The starting design is a 124-residue nanobody that sits against a DUF4440 domain-containing protein from Actinomycetes, using its CDR3 loop and the adjoining framework face.

Target sequence: MSDIEVTLVELEQRMLDADAAFDERFFEEYCADDFVAMGHFGIVSRQQVLDMYVKGSGNPDRRNRAHDVVVKPIGDAGAVVAYKLTSTSGDETSSWHASTVYRRTSEGWRVVLLHQTPM

Starting nanobody: QVQLVETGGGLVQPGGSLRLSCTASGFTFSDYSMNWVRQAPGKGLEWLSLIAAGRGAASYADSVKGRFTISRDNAKNTLYLQMNSLQPDDTAVYFCARAATSSTILQIFSGDHWGQGTQVTVSS

Co-folded model of the target and the binder:
Amino acid sequence: MSDIEVTLVELEQRMLDADAAFDERFFEEYCADDFVAMGHFGIVSRQQVLDMYVKGSGNPDRRNRAHDVVVKPIGDAGAVVAYKLTSTSGDETSSWHASTVYRRTSEGWRVVLLHQTPM
Amino acid sequence: QVQLVETGGGLVQPGGSLRLSCTASGFTFSDYSMNWVRQAPGKGLEWLSLIAAGRGAASYADSVKGRFTISRDNAKNTLYLQMNSLQPDDTAVYFCARAATSSTILQIFSGDHWGQGTQVTVSS
């Protein structure tokens, strides 16, 4: 397993943990200036994403896990991390297919795009 | 089984108003964030608005902010969308959708259930 693959798998899990904890600081630091998120209903901007964490209330029992992770480097400065996501809270579980596009900068890797679709 | 039924669509002149309703059954309505989305002819889905679970706050897409108002009546298991100052570009099928979880970003924009939709046509 390459150093890039280890780094991005670890970063992806940190992102999933930050979402569960409503820790907007991860997204402030690691989302690129041109970041977007995409789902069933459309595409949202970086600021719309950050605003959701400030305005919303989380479920402290929620746990996010990545499974069957595939990392696809795109040259030295890009990569896609694709996986099955499970999200559990109490007795409820939901499953998703997810992908995250990363860009490498002089300060490290940054998230450019998140895409999730329910299974 | 989860069901969502949209009503209240119709034909309206530019500048007019409509109020859409979405009646929910088969789940604890107040536990879920709810969305309104629309699909114009030949286009993909466009997210319009979210209201958080319980008495939660509302959020709006820029295209409808100031003109549309989302609300919910948890005692009646009903979601509403008040649409004012309608324009021809608002012509679409409108859907209500249940969010899959209480997550704010990674999952809100991906509903796990939605209704058959209600047609809104804005035309002179």

Numbering runs sequentially along each chain, without an antibody scheme. The binder's Asn35, Val37, Leu45, Trp47 and Ala97 gather around target Phe41, while its Trp47, Leu50 and Ser59 meet target Met52. CDR3 hydrogen-bonds to the backbone of target His40 and Phe41 and lies against target Trp96. All structures and binding changes here are computed predictions, not laboratory measurements.

## S102G

Binder Ser102, in CDR3, has no stable contact with the target. True or false: S102G would improve predicted binding? False, it ties with the starting design. Glycine only grazes target Arg62 and Ser87, so the serine side chain seems dispensable.

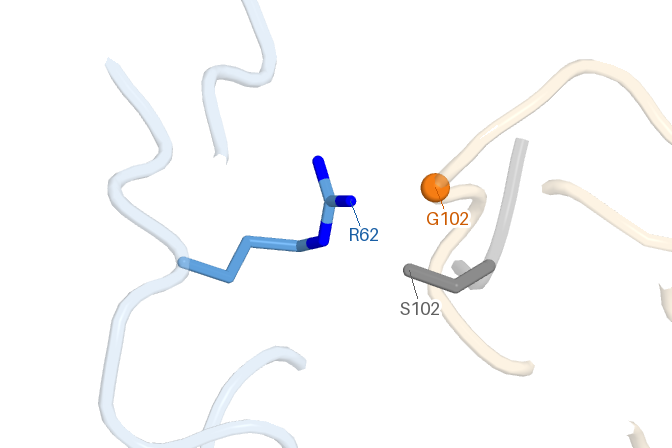
S102G near target Arg62, with the old side chain gray, the new one orange and target residues blue. In every panel, a dashed line is a polar contact in that particular model; a bond that most other predictions lack is treated as absent in the text.

## T104F

Binder Thr104 just brushes target Phe22. Is the nanobody a worse binder after T104F? No, it is predicted to bind about the same. Phenylalanine rests against target Phe22, Met52 and Tyr53, and its backbone hydrogen-bonds to target Asp19. Binder Ile105 also gains contacts, but binder Trp47 leaves target Met52, so gains and losses may cancel.

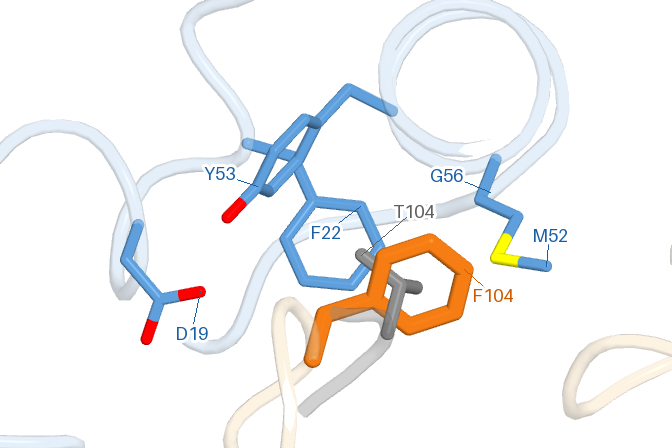
T104F with target Asp19, Phe22, Met52 and Tyr53.

## S102T

S102T adds a methyl group to the binder's unengaged Ser102. Would this candidate be stronger or weaker? Neither, by prediction. Threonine finds no lasting contact either, again suggesting that this side chain matters little.

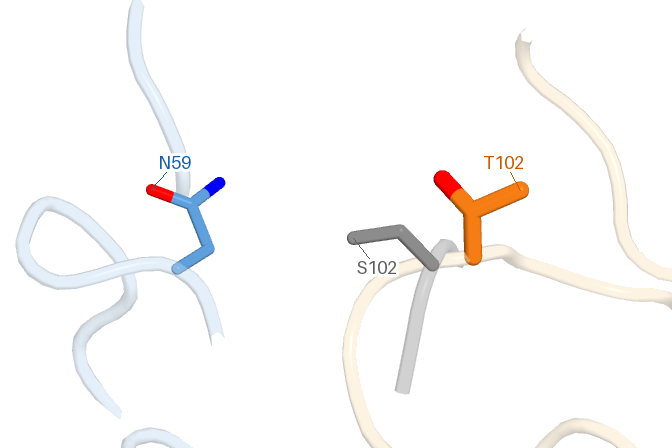
S102T near target Asn59.

## S110P

Binder Ser110 hydrogen-bonds to the backbone of target His40 and Gln116 and touches target Trp96 and Pro118. Would S110P make any difference? Yes, predicted binding is far weaker, and no reliable pose emerges. Proline has no backbone NH and restricts the chain's shape, which may disrupt this closely fitted stretch of CDR3.

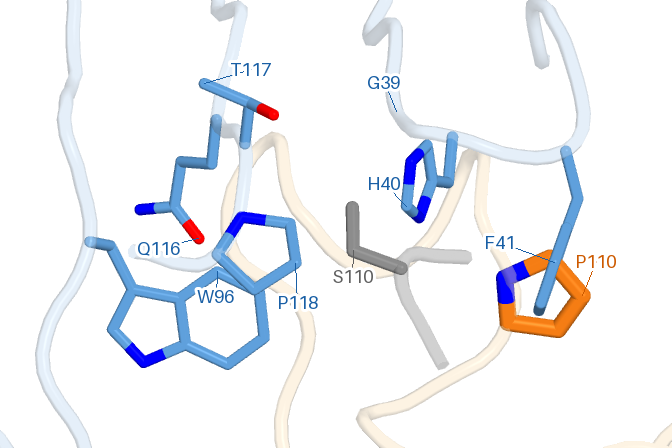
S110P laid onto the earlier pose, with target His40, Trp96, Gln116 and Pro118.

## S103Y

Binder Ser103 makes only glancing contact with target Arg62. Does binding survive S103Y intact? Yes, it is predicted to be essentially unchanged. Tyrosine hydrogen-bonds to that arginine through its backbone, so the ring itself appears to add little.

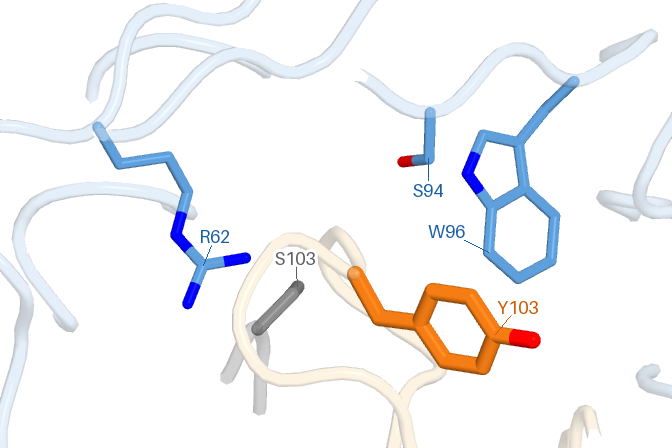
S103Y with target Arg62, Ser94 and Trp96.

## S59I/T104N

Binder Ser59, in CDR2, lies against target Met52, and binder Thr104 skims target Phe22. How does S59I/T104N change binding? It boosts predicted binding, and this candidate replaces the start as the working design.

Binder Ile59 keeps the methionine contact, while binder Asn104 hydrogen-bonds to target Asp19 and Asn64. Binder Gln107 gains a hydrogen bond to target Trp96, though binder Phe109 loses its backbone bond to target His40. A hydrophobic side chain suits methionine and an amide suits polar partners, so either substitution, or both, could be responsible.

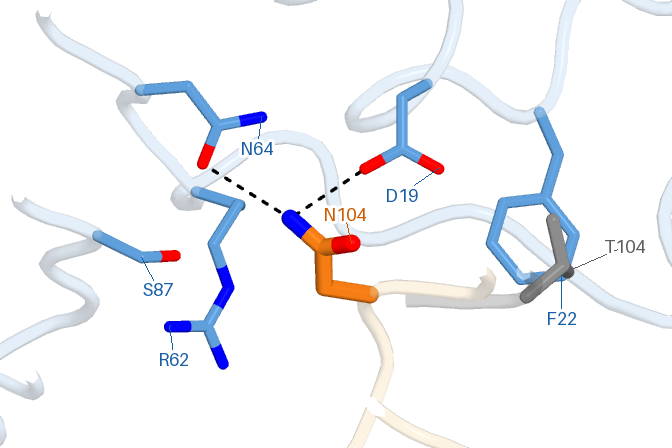
T104N with target Asp19, Phe22, Arg62 and Asn64.

## I105M

Binder Ile105 nestles against target Phe22, Met52 and Tyr53, with a backbone hydrogen bond to target Asp19. True or false: I105M would outperform the working design? False, their predicted binding is level. Methionine keeps all these partners except the phenylalanine, and seems an adequate hydrophobic stand-in.

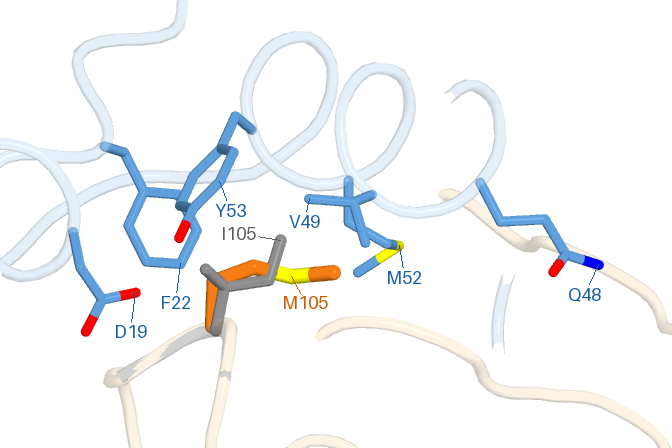
I105M with target Asp19, Phe22, Met52 and Tyr53.

## N35V

Binder Asn35, in CDR1, helps enclose target Phe41. Is binding worse after N35V? No, it is expected to stay about the same. Valine touches the same ring, suggesting that this contact needs no amide. Binder Phe109 and Ser110 regain hydrogen bonds to the target backbone, with no evident benefit.

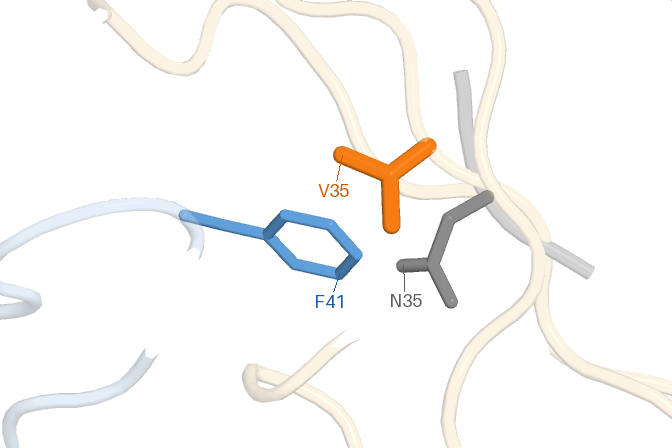
N35V beside target Phe41.

## S110T/G111Y

In the working design, Ser110 hydrogen-bonds to the backbone of target His40 and leans on target Trp96, while binder Gly111 grazes target His40 and Phe41. Would S110T/G111Y make a stronger or a weaker candidate? Weaker, according to the prediction. The pose is too uncertain to read contacts from. Extra bulk or lost glycine flexibility may disturb the loop, but neither substitution can be blamed alone.

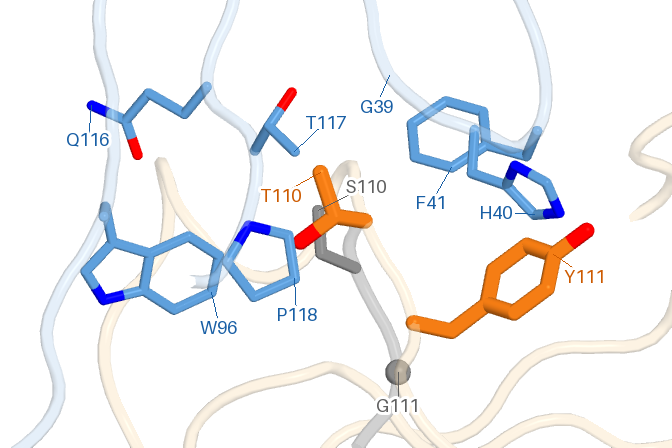
S110T/G111Y with target His40, Phe41, Trp96 and Gln116.

## I105L

Binder Ile105 still contacts target Asp19, Phe22, Met52 and Tyr53. Would I105L leave the nanobody binding any differently? No, the modelled strength is essentially the same. Leucine settles against target Val49, Met52 and Tyr53 without the backbone hydrogen bond. Hydrophobic character may count for more than exact shape here.

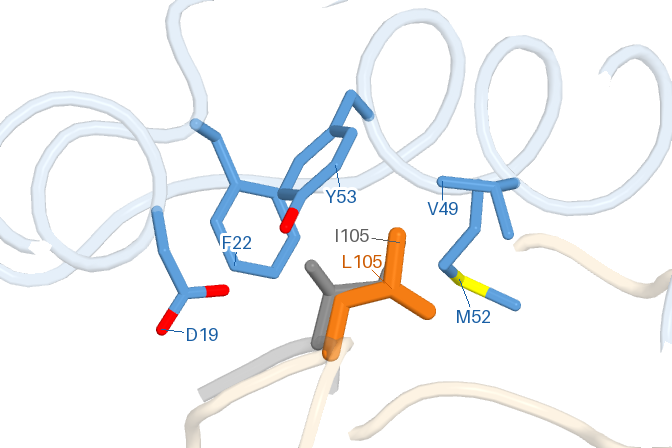
I105L with target Phe22, Val49, Met52 and Tyr53.

## Q107A

Binder Gln107 both touches and hydrogen-bonds to target Trp96. Does predicted binding survive Q107A? Yes, intact. Alanine keeps the contact without the hydrogen bond. Binder Asn104 and Leu106 lose bonds to target Asp19, while binder Leu45 and Trp47 gain contacts around target Phe41, which may compensate.

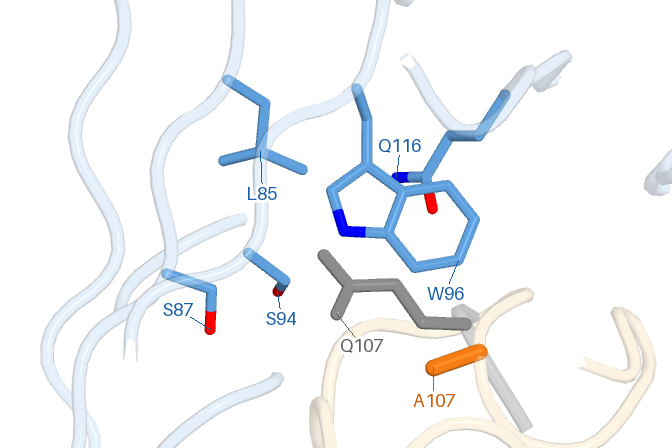
Q107A with target Ser94, Trp96 and Gln116.

## S110H

Binder Ser110 holds the backbone of target His40 and adjoins target Trp96. What does S110H do to binding? It leaves predicted binding as it is. Histidine fits against target Gly39, His40 and Trp96 and hydrogen-bonds to the backbone of target His40 and Gln116. A larger residue therefore seems acceptable when such bonding survives.

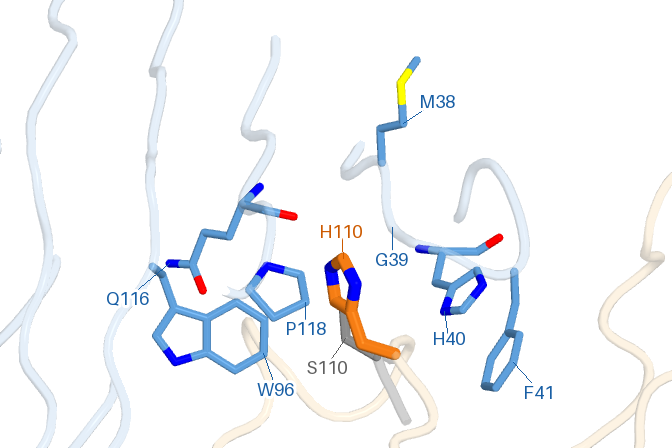
S110H with target Gly39, His40, Trp96 and Gln116.

## N104F/I108P

Binder Asn104 hydrogen-bonds to target Asp19 and Asn64, and binder Ile108 rests on target Met52. True or false: N104F/I108P would beat the working design? False, it is predicted to bind worse, and it yields no dependable pose.

Phenylalanine cannot make the amide's hydrogen bonds, and proline may distort the loop. Phenylalanine's earlier tie at position 104 is against threonine, so it does not tell us which substitution costs more here.

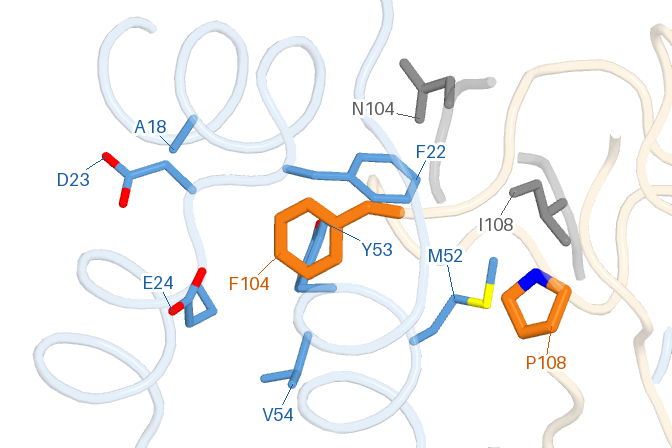
N104F/I108P laid onto the earlier pose, with target Phe22, Met52 and Tyr53.

## F109L

Binder Phe109 pairs its backbone with that of target Phe41 and lies against target Val44. Is the nanobody a worse binder after F109L? No, it is predicted to bind far better, and F109L joins the working design.

The pose shifts. Leucine contacts target Ala37 and Met38, and its backbone pairs with target His40 and Phe41. Binder Leu45 now meets that same pair, and binder Trp47 gains a backbone bond to target Phe41, although binder Leu50 and Ile105 give up some contacts. The smaller side chain may let the nanobody seat more closely around this target loop.

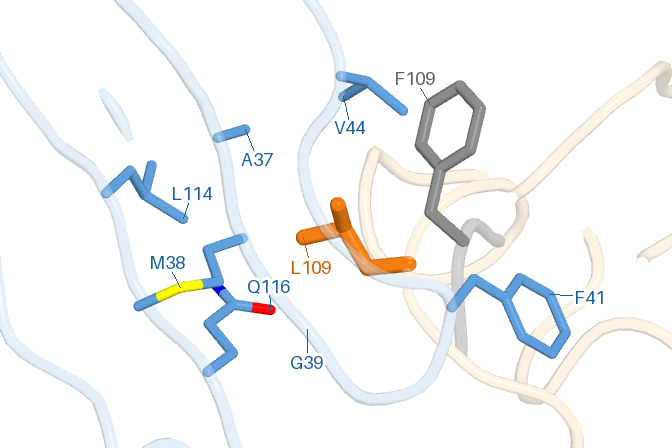
F109L with target Ala37, Met38, Phe41 and Val44.

## T101R

Binder Thr101 lightly touches target Arg62 and Ser94. Would T101R make a stronger or a weaker candidate? Stronger, by prediction, and the substitution is kept. Arginine only brushes target Arg62 and Glu92, and binder Ala100 loses contact with target Trp96. Attraction to the glutamate is possible, but these faint contacts do not explain the gain.

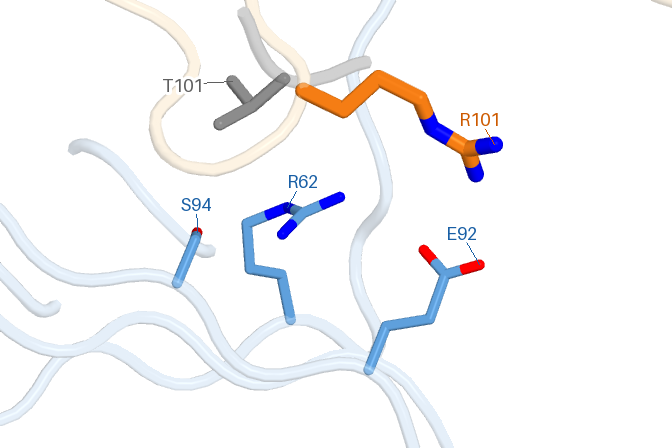
T101R with target Arg62, Glu92 and Ser94.

## What the target asks of a binder

The best design carries S59I/T101R/T104N/F109L. It is predicted to bind far better than the start, with a confidently modelled interface.

Final nanobody: QVQLVETGGGLVQPGGSLRLSCTASGFTFSDYSMNWVRQAPGKGLEWLSLIAAGRGAAIYADSVKGRFTISRDNAKNTLYLQMNSLQPDDTAVYFCARAARSSNILQILSGDHWGQGTQVTVSS

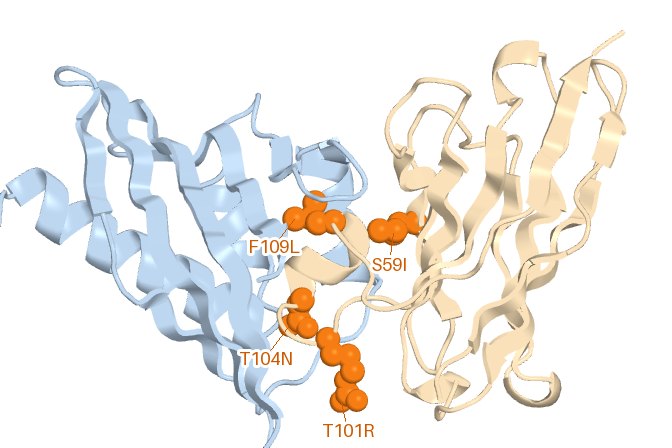
The final complex, with the target pale blue, the binder pale orange and side chains that differ from the start as orange spheres.

The predictions favor a binder that encloses target Phe41 with its residues 35, 37, 45, 47 and 97, and pairs backbone to backbone with target His40 and Phe41. The clearest preference is for leucine over phenylalanine at binder position 109.

They also favor binder Ile59 together with Asn104, the first against target Met52 and the second bonded to target Asp19, and arginine at binder position 101 for less clear reasons. Binder Ile105, Leu106 and Ile108 supply hydrophobic contact, with methionine or leucine serving equally at 105. Binder positions 35, 102, 103 and 107 tolerate the substitutions tried without benefiting from them.

At binder position 110, the predictions favor a residue that keeps hydrogen bonding to the target backbone, as serine and histidine do. They argue against proline there, and against the combinations S110T/G111Y and N104F/I108P.